Target, N-(5'-phosphoribosyl)anthranilate isomerase from Alphaproteobacteria: MRRRKSRRLGRGASRPDLPSHLPSQSRCRTMLTQIYEVATPAEAEAISAIGVDHVGVLVGDGAFPRELPVSEAAAVMEAIRGPSVLSALFLSPDVAMIERMARELRPPIVHLGASNELLAPDHVSALRRSLPGVRFMRSVPVTGPEALQVARAYDGIVEWILLDSHRVGDPQIGAQGVTHDWSISRTIVETVRTPVILAGGLGPDNVKEAIRSVQPAGVDSKTKTDSEGTHSKDLVKVQAFNRAAKNG

Starting design, a 70-residue minibinder: MPTPEQQRRFRRLVRRYLAMLREEGLSPAERRRRARAYAREAAAILGPRFTEEKAQRVMRELGHRFGLDR

The target site consists mostly of loops. It offers hydrophobic side chains, including Phe64, Pro65, Leu89, Leu91 and Leu118, among charged ones such as Glu37, Asp94, Glu117 and Lys222. Every structure and binding outcome here comes from computation rather than experiment. Each trial changes binder residues in the best design so far, called the reference.

Problem 1. Binder Arg65 rests against target Leu91 and hydrogen-bonds to the Gly113 backbone, while binder Arg70 has no lasting contact. What do R65Y and R70Y do?

Solution. The design is predicted to bind far better and becomes the reference. Tyr65 lies against target Leu89, Leu91 and Lys222, hydrogen-bonding to Glu37 and, through its backbone, to Lys222. Tyr70 finds no partner, so the gain probably comes from Tyr65, whose ring and hydroxyl suit leucines beside an acid.

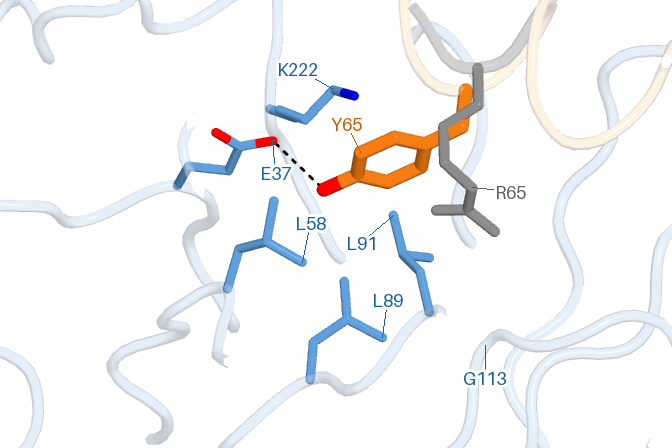
R65Y, with the old side chain gray, the new one orange, and target residues including Glu37, Leu89, Leu91 and Lys222 blue. Each close-up shows one of several predicted models, with close polar atoms joined by dashes; a bond that most other predictions lack is treated as absent in the text.

Problem 2. Binder Arg57 forms a salt bridge with target Glu117, Val58 touches target Ser115, Glu117 and Leu118, and Leu62 meets target Phe64. How do R57A, V58A and L62F fare?

Solution. Predicted binding is far worse, so the reference stands. The salt bridge disappears, Ala58 reaches only Leu118, and the binder shifts, although Phe62 still meets Phe64. Shortening two neighboring side chains plausibly undermines the third helix's grip, but the bulkier Phe62 may contribute.

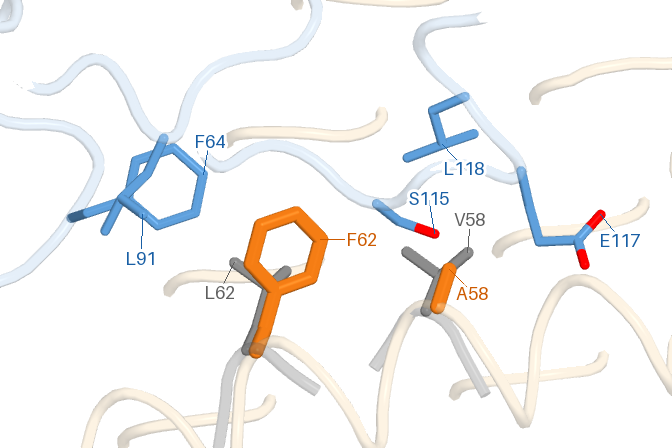
V58A and L62F near target Phe64, Ser115, Glu117 and Leu118.

Problem 3. Binder Met1 touches target Val95 and His123, and Phe50 covers target Glu117 and Leu118. What follows from M1L and F50Y?

Solution. The variant is predicted to bind about as well and is not kept. Leu1 retains His123 and Tyr50 retains Leu118, suggesting that the lost contacts matter little here.

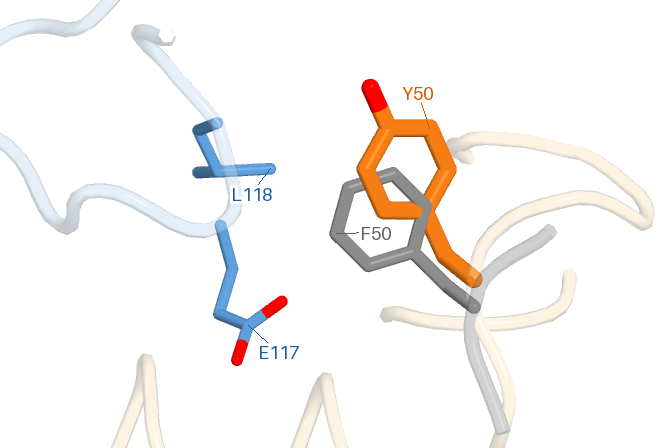
F50Y beside target Glu117 and Leu118.

Problem 4. Binder Phe10 leans on target Leu118, and Val58 on target Ser115, Glu117 and Leu118. What happens with F10H and V58T?

Solution. Predicted binding hardly moves, and the reference stays. His10 only grazes target Pro93 and Leu118, while Thr58 keeps Leu118 and hydrogen-bonds to Ser115. Binder Lys54 gains a salt bridge to Glu117, so new polar contacts may offset weaker packing.

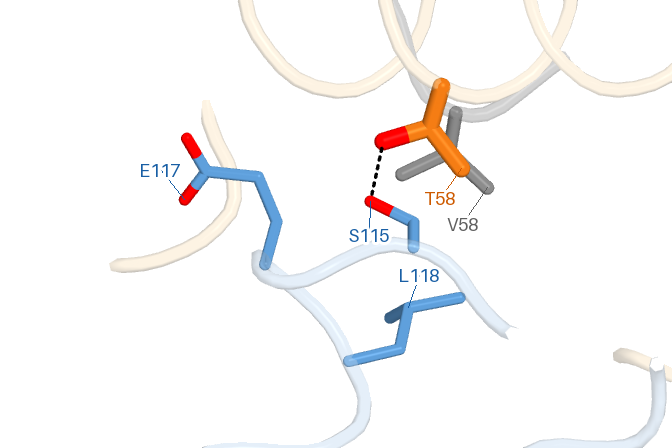
V58T with target Ser115, Glu117 and Leu118.

Problem 5. Binder Leu46 touches target Leu118, Tyr65 engages target Glu37, Leu89, Leu91 and Lys222, and Asp69 has no regular partner. What do L46G, Y65L and D69N bring?

Solution. This design is predicted to bind far worse and is dropped. Leu65 holds only Leu91, and neither Gly46 nor Asn69 engages the target. Losing the tyrosine's network is a likely cause, though glycine may also destabilize the second helix.

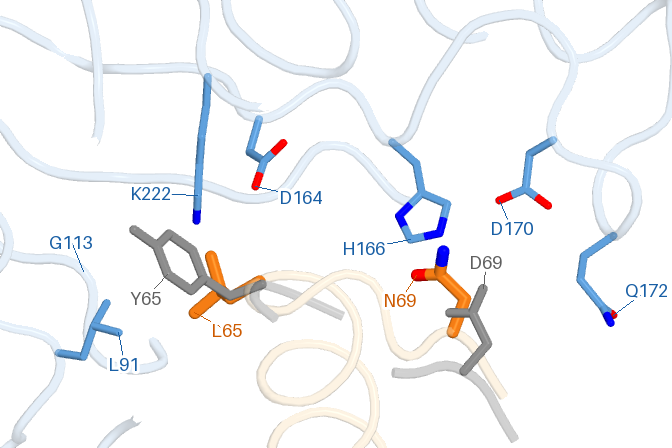
Y65L and D69N with target Leu91, His166 and Lys222.

Problem 6. Binder Gln7 hydrogen-bonds to the target's Asp94 backbone, Arg11 forms salt bridges with target Asp61 and Asp94, and His64 hydrogen-bonds to target His166. How do Q7V, R11H and H64R compare?

Solution. Together they are predicted to bind better, and all carry forward. Val7 rests on Asp94, while His11 touches target Ala63 and Phe64 and hydrogen-bonds to Ser92. Binder Arg64 sits near the like charge of target Arg167. The histidine's fit may outweigh that repulsion and the lost salt bridges, but no change is tested alone.

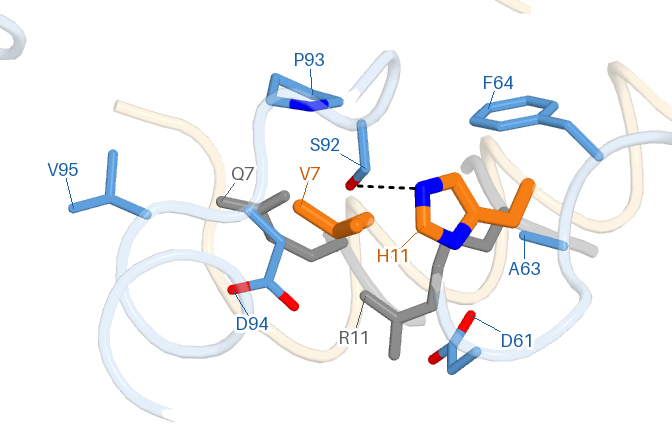
R11H and Q7V among target Asp61, Ala63, Phe64, Ser92 and Asp94.

Problem 7. Binder Met1 contacts target Val95 and His123, Arg15 contacts target Ala63, and Phe66 spans target Phe64, Pro65, Arg66 and Leu91. What results from M1S, R15N and F66L?

Solution. The prediction is far worse binding, leaving the reference in place. Ser1 merely brushes His123, Asn15 hydrogen-bonds to the Ala63 backbone, and Leu66 trades packing against target Arg66 for a backbone hydrogen bond. The binder shifts and loses its bond to target Ser92. Reduced hydrophobic coverage may be responsible.

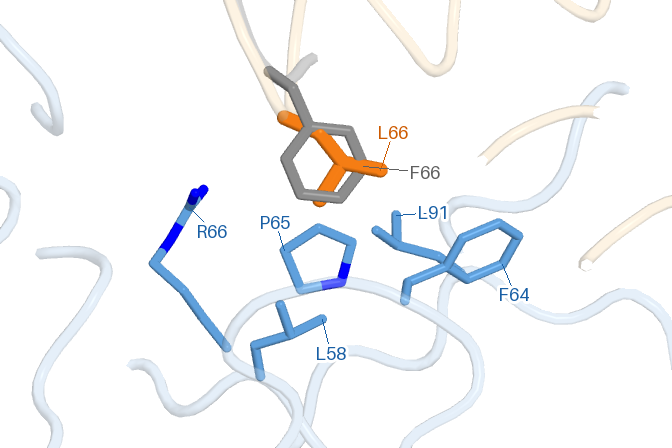
F66L against target Phe64, Pro65, Arg66 and Leu91.

Problem 8. Binder Met1 and Phe66 have those same contacts, and Lys54 lies along target Glu117. What about M1R, K54R and F66L?

Solution. The variant is set aside, being predicted to bind far worse. Arg54 gains a salt bridge to Glu117, but Arg1 scarcely reaches His123, Leu66 repeats its trade, and binder Tyr65 loses target Lys222. Suspicion falls on positions 1 and 66, both also changed in the previous trial.

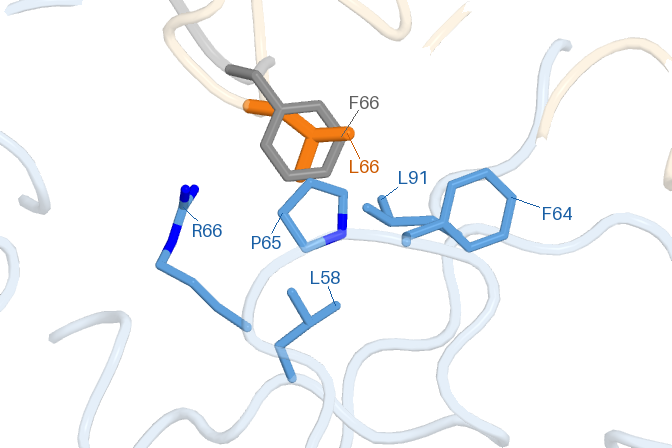
F66L with target Leu58, Phe64, Pro65, Arg66 and Leu91.

Problem 9. Binder Met1 sits on target Val95 and His123, Val14 meets target Phe64, and Tyr70 has no stable contact. What do M1P, V14A and Y70E do?

Solution. Better predicted binding makes this the new reference. Pro1 and Ala14 keep their predecessors' partners, and Glu70 remains free. Binder Pro2 and Phe10 now reach target Pro93. A stiffer terminus or a smaller residue 14 might let the first helix settle more closely.

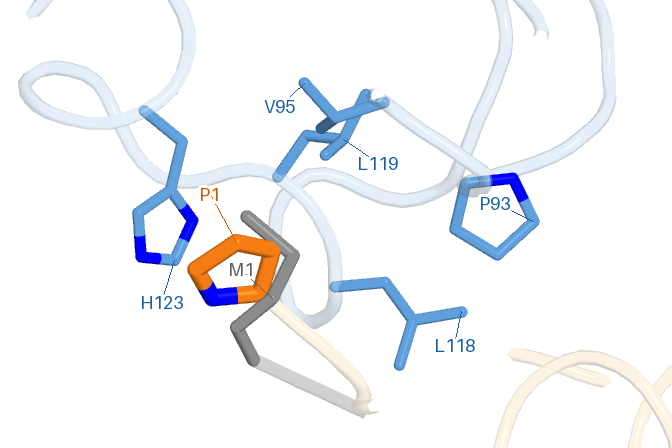
M1P near target Pro93, Val95 and His123.

Problem 10. Binder Phe50 and Val58 both touch target Glu117 and Leu118, with Val58 also meeting target Ser115. How do F50I and V58I fare?

Solution. Predicted binding is essentially unchanged, and neither is kept. Ile50 holds only Leu118, while Ile58 preserves valine's contacts. Binder Lys54 gains a salt bridge to Glu117 as binder Glu61 loses a hydrogen bond to Ser115, perhaps an even exchange.

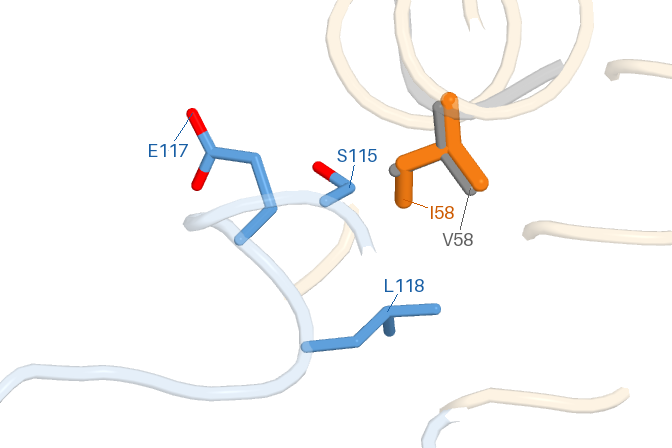
V58I beside target Ser115, Glu117 and Leu118.

Problem 11. Binder Pro1 touches target Val95 and His123, Ala14 target Phe64, and Lys54 target Glu117. What follows from P1Y, A14M and K54Y?

Solution. The design is predicted to bind far worse, so the reference holds. Tyr1 lies on target Ala120 and His123, Met14 keeps Phe64, and Tyr54 only skims Glu117. Binder Pro2 and Phe10 lose target Pro93, suggesting that added bulk unseats the first helix.

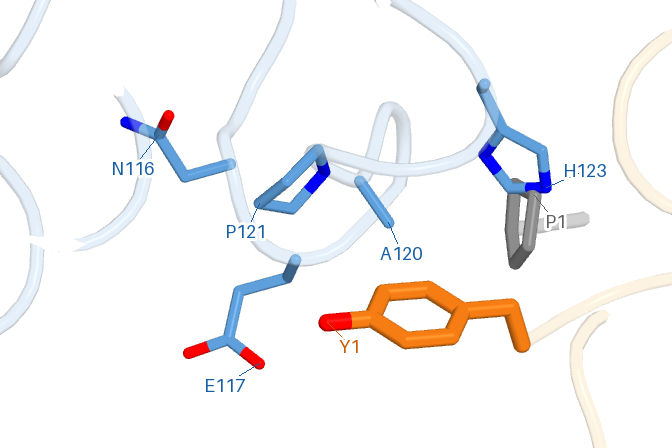
P1Y near target Ala120 and His123, with the old binder laid onto the new pose.

Problem 12. Binder Phe50 covers target Glu117 and Leu118, Lys54 also touches Glu117, and Asp69 lacks a steady partner. What happens with F50I, K54I and D69I?

Solution. The variant ties the reference in predicted binding and does not replace it. Ile50 contacts Leu118, Ile54 contacts Glu117, and Ile69 stays unengaged. A positive charge at position 54 therefore seems dispensable.

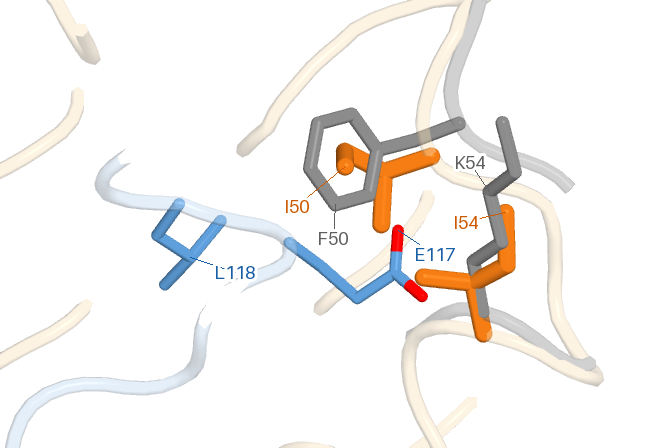
F50I and K54I with target Glu117 and Leu118.

Problem 13. Binder Glu23 makes no lasting contact, while Phe50 and Val58 rest on the target's Glu117 and Leu118. What do E23R, F50I and V58I bring?

Solution. Predicted binding stays level, and the reference remains. The isoleucines behave as in trial 10, and Arg23 finds no partner, which probably explains why reversing this charge matters little.

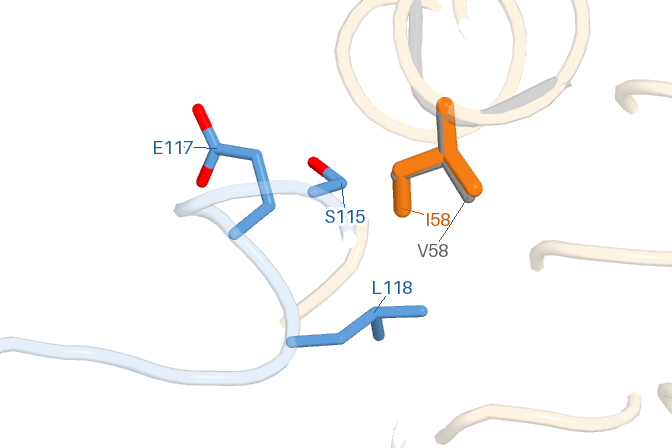
V58I against target Ser115, Glu117 and Leu118.

Problem 14. Binder Phe10 touches target Pro93 and Leu118, Lys54 target Glu117, and Phe66 target Phe64, Pro65, Arg66 and Leu91. How do F10V, K54R and F66L compare?

Solution. Far worse predicted binding rules this variant out. Arg54 forms a salt bridge with Glu117, but Val10 loses touch, Leu66 retains only Phe64, and the binder moves. Removing both rings probably costs more than the ion pair returns.

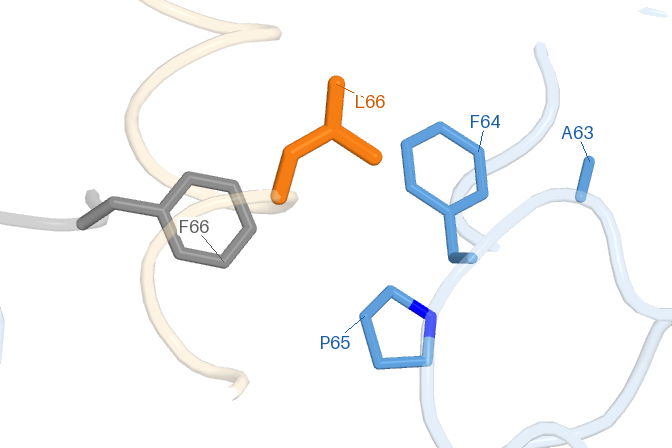
F66L near target Ala63, Phe64 and Pro65, with the old binder laid onto the new pose.

Problem 15. Binder Ala14 meets target Phe64, which Phe66 covers along with target Pro65, Arg66 and Leu91. What results from A14L and F66T?

Solution. The design is predicted to bind far worse and is discarded. Leu14 keeps Phe64, but Thr66 loses Arg66 and Leu91, and the binder's opening prolines lose target Val95 and Pro93. Threonine is probably too small for this patch, and bulk at position 14 may add to the cost.

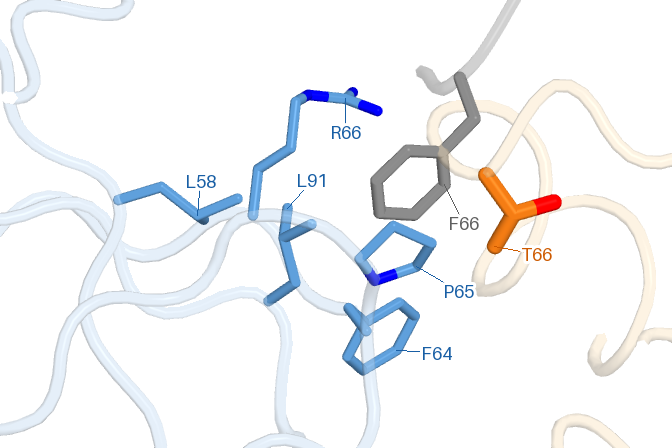
F66T with target Phe64, Pro65, Arg66 and Leu91.

Problem 16. Binder Leu62 touches target Phe64, and Tyr65 engages target Glu37, Leu89, Leu91 and Lys222. What do L62F and Y65F do?

Solution. The pair is predicted to bind worse and is not adopted. Phe62 keeps Phe64. Phe65 retains both leucines and the backbone bond to Lys222, but loses Glu37 and its packing against Lys222. This suggests that the hydroxyl matters, although L62F, also present in trial 2, may share responsibility.

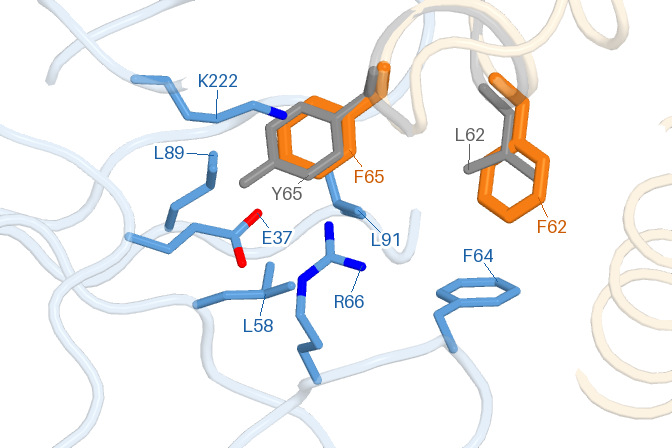
Y65F and L62F among target Glu37, Phe64, Leu89, Leu91 and Lys222.

The best design comes from trial 9 and is predicted to bind far better than the start, with a confidently modelled interface. It carries M1P, Q7V, R11H, V14A, H64R, R65Y and, by way of tyrosine, R70E.

Final design: PPTPEQVRRFHRLARRYLAMLREEGLSPAERRRRARAYAREAAAILGPRFTEEKAQRVMRELGRYFGLDE

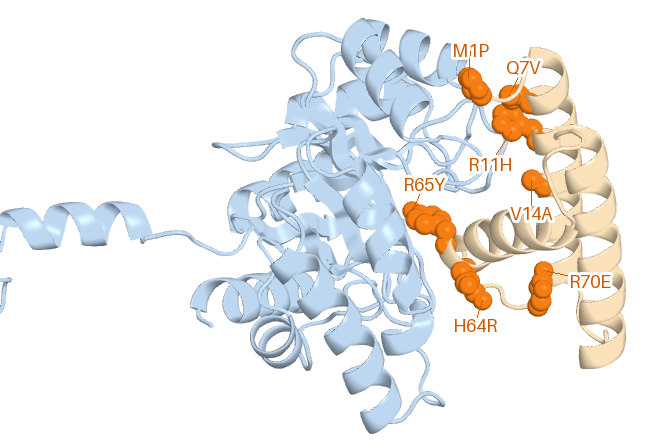
The final complex, with the target pale blue, the binder pale orange, and side chains that differ from the start as orange spheres.

The predictions favor neighboring aromatics on the binder's third helix: Tyr65 to cover target Leu89 and Leu91 while bonding to Glu37, and Phe66 to span target Phe64, Pro65, Arg66 and Leu91. Every variant with a smaller residue 66 is predicted to bind far worse, although each also carries other changes. At the binder's other end, the favored combination is a rigid Pro1, Val7, a ring at position 10 by target Pro93, His11 bonding to target Ser92, and a small residue 14.

Around target Glu117 and Leu118, the predictions are more permissive, accepting isoleucine at binder positions 50, 54 and 58 and showing no clear reward for an extra salt bridge. They disfavor combinations that strip binder Leu46 or Arg57 and Val58, enlarge residues 14 or 62, or give up either Tyr65 or Phe66.